# Nanobody mutations at the surface of a 3-keto-disaccharide hydrolase domain

A proline in a leucine-rich helical stretch sat at the centre of the site, with an aspartate on one side and an arginine-bearing loop on the other. The target was a 3-keto-disaccharide hydrolase domain-containing protein from unclassified Planctomycetota, and the binder was a nanobody. All complexes were modelled, so structures and binding outcomes alike were predictions rather than measurements.

Target: MLSTGLVGWQQVDGQEGTWHFKDGVLCTEGENGGWLATHRQYENFVLALEFRVPPGGNSGVFIRAPLQGDPAYTGMEIQILDDRAEQWSGLQAFQYMGSIYGVQAPSERVSKKAGEWQEMVIVARGSEVQVILNGRKIIDTVLTRYLHKLDEHPGLLRPRGHIGLQNHGSRVEFRHIRLRELPDALS

Starting nanobody: QVQLQESGGGLVQPGGSLRLSCAASGRNFTILYDSWFRQAPGKEREFVAVALSATGETFYADSVQGRFTVSRDDAKNTVYLQMNSLKPEDTAVYYCAILVETSYDNWEFYWGQGTQVTVSS

This is the structural model for those sequences.
């Protein structure tokens, strides 16, 4: 998804030029807020990417998000966080690295140290969502289990939307972003 | 913009039935799903039911499964909650909440103002 640089991506909120691509690495310095979104919407997919965050760094991957509103709630956010940092020691379990933010905590904490490249794979097929972080499956759930959260997270049942990268005040880097669309889920 | 008008609440005896309506009005919108929530005095708002437009699937809270049914009339853009075998525990303000898409990249989540349901002998 980065073979042509930023072609096929758009800035949502914040300012143009916040994200730059050089030597195969997509980066934001953490200023100006907003997020970087795909032009296309996706429904069922396997998304793989590599990322690294600075000490105390905070970002995220949005999936099935519309371009308006807060995509963590209007879609979903797979959390990216230096969750080893002391400043984050008081968070709830579903706010740490690899969670479906505000919804489902990871089954284990397998983040690497800040500054190390980490690998995330997100599988979305209908209401089924899996997250593999650094080779470990840490989310394997069905979104219809969280209907009690639907008033706060209306995006949980959104069938399709953009994929996005959060700019949340930290210099973050992404590389090797790959997507494979899946056939429609059968239930 | 989409506007919601709820109706059908009231007082009913235990074991009775009531049908709530939620009429959506506006231009150029598609309902992605419609849902119902309720809030009893002194309690947090809780999920009751949802119907998905794309698949036709419906889901219910355990407390109402088998007693409540969601349905809709697409011609009137109206969603219904049929409540049967009502219990005093069903006493609450009921809210409809509808996720709509107004264009390819634009969605909004709308809440009704609520309608009171009281189940009492």
């Amino acid at each position: 998804m980065l073979s042509t640089g930023l072609v096929g991506w758009q800035q949502v909120d914040g300012q143009e030029g916040t994200w730059h691509f050089k030597d195969g690495v997509l980066c934001t310095e953490g200023e100006n807020g907003g997020w970087l979104a795909t032009h296309r919407q996706y429904e069922n997919f396997v998304l793989a990417l590599e990322f690294r965050v600075p000490p105390g760094g905070n970002s995220g991957v949005f999936i099935r998000a519309p371009l308006q509103g807060d995509p963590a709630y209007t879609g979903m956010e797979i959390q990216i966080l230096d969750d080893r940092a002391e400043q984050w020691s008081g968070l709830q379990a579903f706010q740490y690295m690899g969670s479906i933010y505000g919804v489902q905590a990871p089954s284990e904490r397998v983040s690497k140290k800040a500054g190390e490249w980490q690998e995330m794979v997100i599988v979305a097929r209908g209401s089924e969502v899996q997250v593999i972080l650094n080779g470990r499956k840490i989310i394997d759930t069905v979104l219809t289990r969280y209907l009690h959260k639907l008033d706060e997270h209306p995006g949980l049942l959104r069938p399709r939307g953009h994929i996005g990268l959060q700019n949340h005040g930290s210099r973050v880097e992404f590389r090797h972003i790959r997507l494979r669309e899946l056939p429609d889920a059968l239930s | 913009q989409v506007q919601l008008q709820e109706s059908g609440g009231g007082l009913v005896q235990p074991g009775g039935s009531l049908r709530l309506s939620c009429a959506a009005s506006g231009r150029n919108f598609t309902i992605l799903y419609d849902s119902w929530f309720r809030q009893a005095p002194g309690k947090e708002r809780e999920f009751v039911a949802v119907a998905l437009s794309a698949t036709g699937e419906t889901f219910y809270a355990d407390s109402v499964q088998g007693r409540f049914t969601v349905s809709r009339d697409d011609a009137k853009n109206t969603v219904y909650l049929q409540m049967n075998s009502l219990k005093p525990e069903d006493t609450a303000v009921y809210y409809c909440a509808i996720l709509v898409e107004t264009s390819y990249d634009n969605w909004e989540f709308y809440w009704g103002q609520g309608t009171q349901v009281t189940v009492s002998s």

Numbering ran sequentially along each chain, without an antibody scheme. Each round mutated the best design so far.

## The rim around target Arg160

Round 1 compared E101Y with the starting design, and predicted binding was worse. Glu101, in the binder's CDR3, had formed a salt bridge with target Arg160. Tyrosine made no lasting contact, and binder Tyr104 also stopped packing against that arginine. The lost charge pair was the likely cost, and Glu101 was retained.

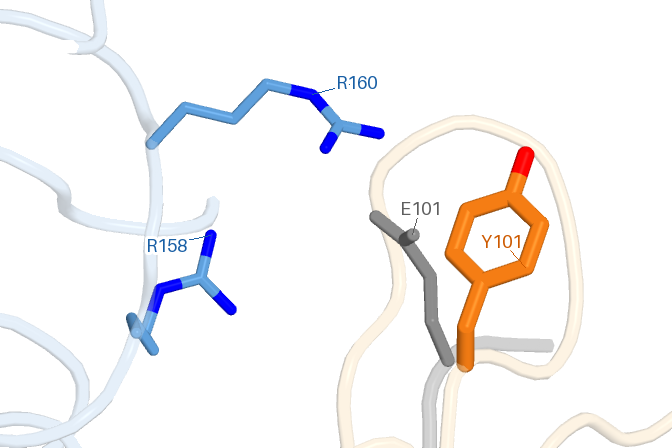
E101Y beside target Arg158 and Arg160, with the old side chain gray, the new one orange and target residues blue. Only one of the repeated predictions is pictured each time, with dashes for its possible hydrogen bonds; the discussion ignores those that don't recur across predictions.

In round 2, N28T left the binder neither more nor less potent in the prediction. Neither side chain at this CDR1 position held a contact with the target. Elsewhere, binder Leu99 gained packing on target Arg158 while binder Tyr104 lost it on target Arg160. The mutation was not kept.

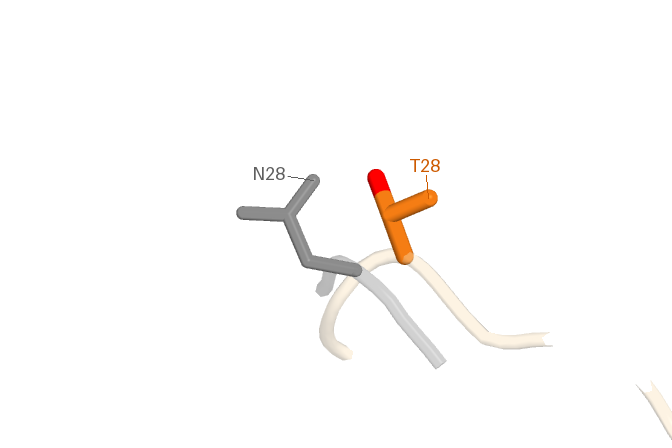
N28T, with no target residue near enough to be drawn.

For the L32F variant of round 3, the modelled interface bound better. Leu32, in CDR1, had only grazed target Arg158, whereas phenylalanine lay against target Pro159 and Arg160. A flat ring suits proline and the aliphatic stem of arginine, which may have outweighed binder Tyr104 losing its packing on Arg160 and its backbone hydrogen bond to target Gln41. L32F was carried forward.

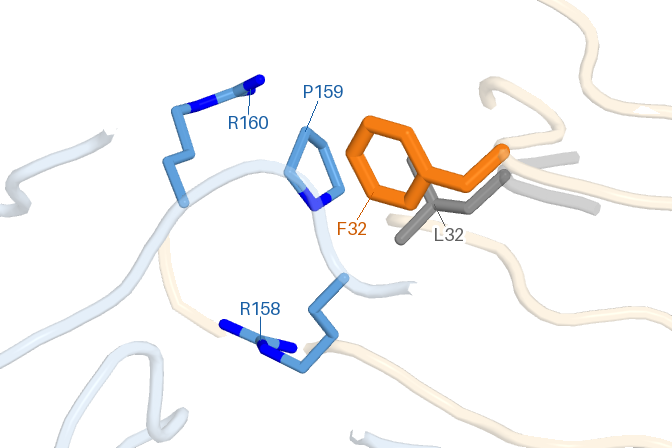
L32F with target Arg158, Pro159 and Arg160.

## CDR3 and the neighbouring loops

Round 4 combined Y104D, D105G and N106D in CDR3, which weakened predicted affinity. Binder Asp105 had hydrogen-bonded to target Gln41 and His162 and packed against Leu67 and His162; glycine did none of this. Position 104 lost its light contact with target His39 and Gln41, while position 106 still brushed target Gln68. Asp105 was the most visible loss, but the effects could not be separated, and the set was dropped.

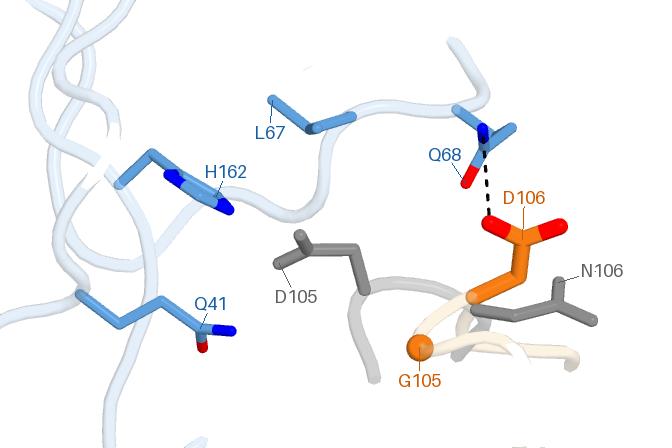
D105G and N106D with target Gln41, Leu67, Gln68 and His162.

The L99F mutant of round 5 was expected to bind less avidly than the best design so far. Leu99, in CDR3, had only skimmed target Pro154 and Arg158, and phenylalanine packed against Pro154. Binder Phe32 and Phe109 also gained packing, on target Leu157 and Asp151 respectively. These gains did not explain the decline, and Leu99 stayed.

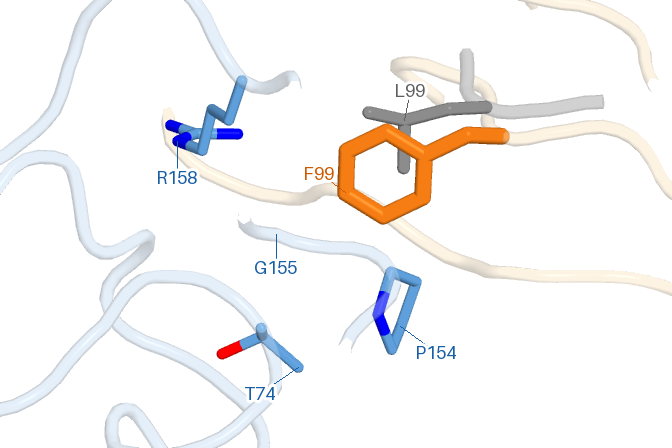
L99F with target Thr74, Pro154, Gly155 and Arg158.

Round 6 set L99I, E101D and F109Y against the best design so far, and predicted binding was far worse. The complex could not be modelled reliably, so no new contacts could be read. The replaced CDR3 residues had supplied light contact at 99, the salt bridge to target Arg160 at 101, and packing on target Pro154 at 109. Each change looked conservative, and this round could not single one out. None was kept.

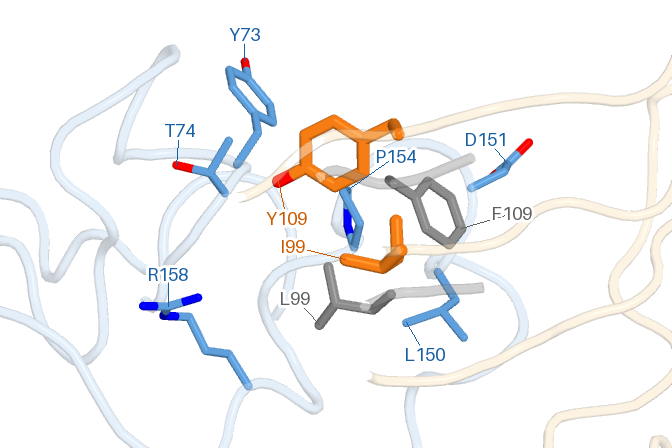
F109Y and L99I with target Tyr73, Thr74, Leu150, Asp151, Pro154 and Arg158.

In round 7, A54E made the binder no more or less potent by computation. Ala54, in CDR2, had been out of steady contact. Glutamate packed on target Pro159 and formed a salt bridge with Arg160, but also approached the like-charged target Glu43. Attraction and repulsion may have cancelled, and alanine remained.

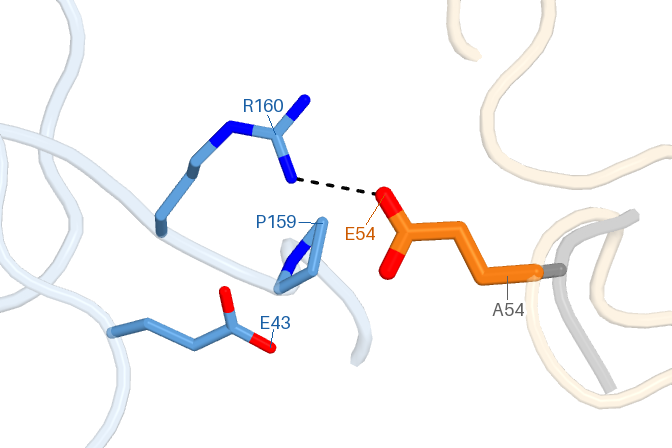
A54E with target Glu43, Pro159 and Arg160.

For the D105H variant of round 8, the interface was predicted to bind far worse. Histidine still packed on target Leu67 and hydrogen-bonded to His162, and it added a main-chain hydrogen bond with Leu67. It lost aspartate's bond to target Gln41 and its packing on His162. These shifts hardly accounted for so large a drop, although a compact, negatively charged side chain may have suited this polar spot better. Asp105 was retained.

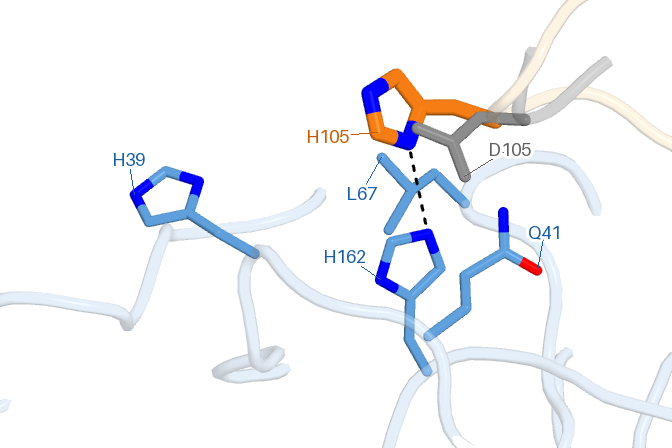
D105H with target His39, Gln41, Leu67 and His162.

## The helical face from target Leu150 to Leu157

Round 9 tested F109Y alone, and it greatly weakened predicted affinity. Binder Phe109 had rested on target Pro154, but the tyrosine variant could not be placed with confidence. A hydroxyl fixed to a rigid ring may have lacked room or a partner there. The mutation was discarded, and its effect was large enough to have accounted for round 6.

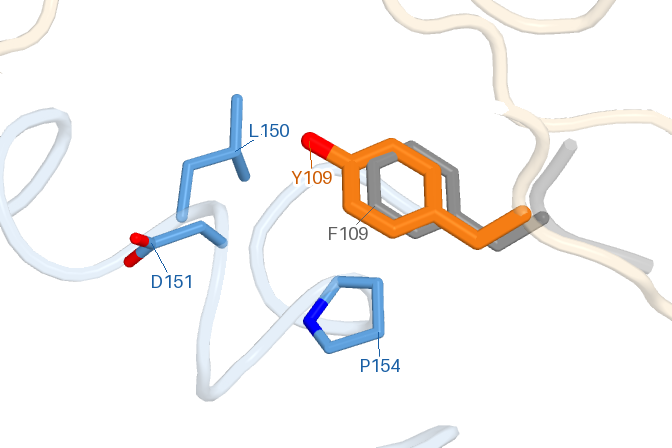
F109Y with target Leu150, Asp151 and Pro154.

The Y33L mutant of round 10 was expected to bind far less avidly than the best design so far. Tyr33, in CDR1, had packed against target Leu150 and Leu157 and hydrogen-bonded to the backbone of Pro154. Leucine yielded no dependable complex. Being shorter and lacking a hydroxyl, it probably could not fill both roles, and Tyr33 stayed.

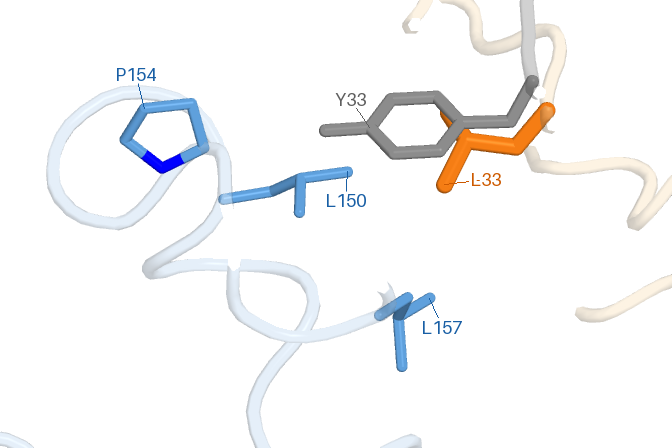
Y33L with target Leu150, Pro154 and Leu157.

Round 11 compared L52Y with the best design so far, and computed binding was far worse. Leu52, in CDR2, had made a nonpolar contact with target Leu157. With tyrosine, the binder's position on the target became uncertain, perhaps because the larger ring crowded a close fit. Leucine was kept.

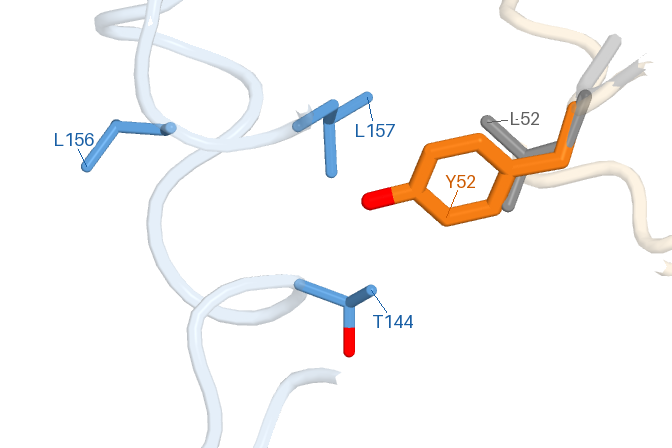
L52Y, overlaid on the earlier design's pose, with target Thr144, Leu156 and Leu157.

In round 12, F109R rendered the binder far more potent in the prediction. Like phenylalanine, arginine packed on target Pro154, but it also formed a salt bridge with Asp151 and hydrogen bonds to the backbone of Leu150 and Asp151. Binder Trp107 gained packing on target Gly161. Unlike tyrosine, arginine could presumably bend along the proline and deliver a positive charge to nearby oxygens. F109R was carried forward.

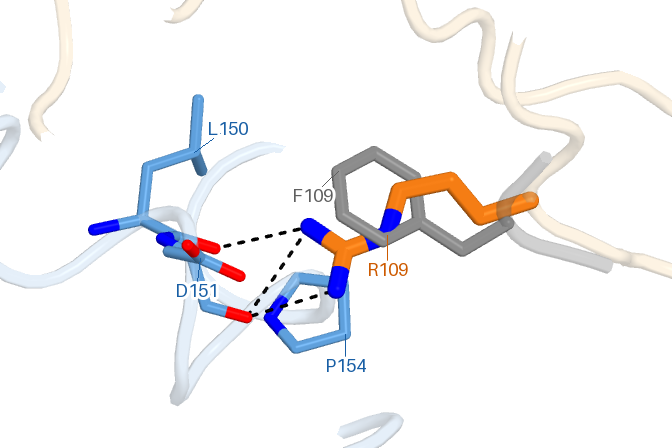
F109R with target Leu150, Asp151 and Pro154.

For the round 13 variant, carrying I31T, E57A and R109F, the modelled interface bound worse. Binder position 31 made no stable contact either way, and position 57 lost only a faint one with target Leu186. Restoring Phe109 preserved packing on target Pro154 but removed the salt bridge and backbone hydrogen bonds. Given round 12, this reversion was the likeliest cause. The set was dropped.

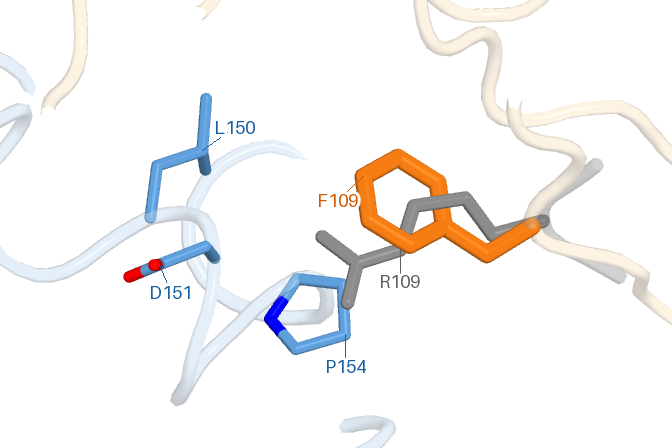
R109F with target Leu150, Asp151 and Pro154.

## Around target Pro154, Arg158 and Leu147

Round 14 combined N28T, L99F and V100A, which improved predicted affinity. Binder positions 28 and 100 had no steady contacts before or after. Leu99 had by then been packing on target Arg158, and Phe99 spanned both Arg158 and Pro154. Binder Asp105 and Asn106 gained hydrogen bonds to the backbones of target Leu67 and Gln68, respectively. Asp105 lost its bond to target Gln41, and binder Phe32 its packing on target Pro159 and Arg160.

Since L99F alone had been unfavourable in round 5, the new neighbours Ala100 or Arg109 may have helped accommodate the ring. No single mutation could be credited, and all three were carried forward.

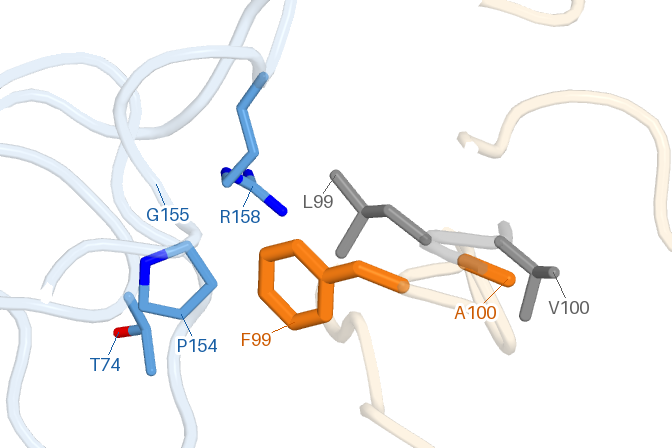
L99F and V100A with target Thr74, Pro154, Gly155 and Arg158.

The round 15 mutant, with F59Y, F99D and W107S, was expected to bind about as avidly as the best design so far. Tyr59, in CDR2, preserved packing on target Thr144 and Leu147. Binder Asp99 only grazed target Pro154, and Ser107 replaced tryptophan's packing on target Arg158 and Pro159 with a hydrogen bond to Arg158. Binder Phe32 gained packing from target Arg158 through Arg160, possibly compensating for the two lost rings. The set was not adopted.

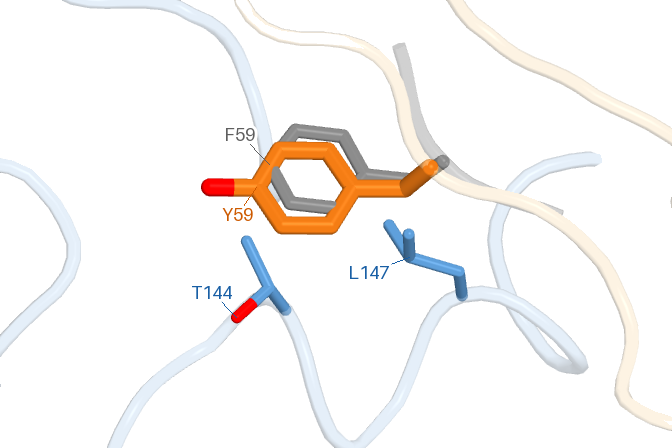
F59Y with target Thr144 and Leu147.

## The complete interface

The best design overall came from round 14 and carried N28T, L32F, L99F, V100A and F109R. Its interface was modelled with confidence, and it was predicted to bind far better than the start.

Final nanobody: QVQLQESGGGLVQPGGSLRLSCAASGRTFTIFYDSWFRQAPGKEREFVAVALSATGETFYADSVQGRFTVSRDDAKNTVYLQMNSLKPEDTAVYYCAIFAETSYDNWERYWGQGTQVTVSS

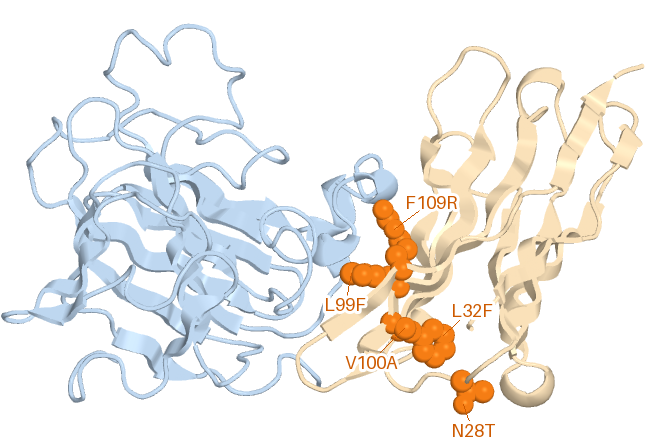
The final complex, with the target pale blue, the binder pale orange and side chains differing from the start as orange spheres.

The predictions favoured nonpolar coverage of target Leu147, Leu150 and Leu157, with Tyr33 providing both a ring and a hydrogen bond, and leucine preferred to tyrosine at 52. Binder Phe37, Phe47, Val50 and Phe59 completed this patch, although only position 59 was varied.

Around the patch, they favoured matched polar groups: Arg109 alongside framework Arg45 at target Asp151, Glu101 at target Arg160, and Asp105 at target His162. Phenylalanine was preferred to leucine at binder position 32, near the target's Arg158 to Arg160 loop, although its contacts varied. The rings at 99 and 107 appeared less essential, and Phe99 depended on context.

The changes to avoid were tyrosine at binder positions 52, 101 and 109, leucine at 33 and histidine at 105. An added acid near target Glu43 brought no predicted gain, even with a new salt bridge.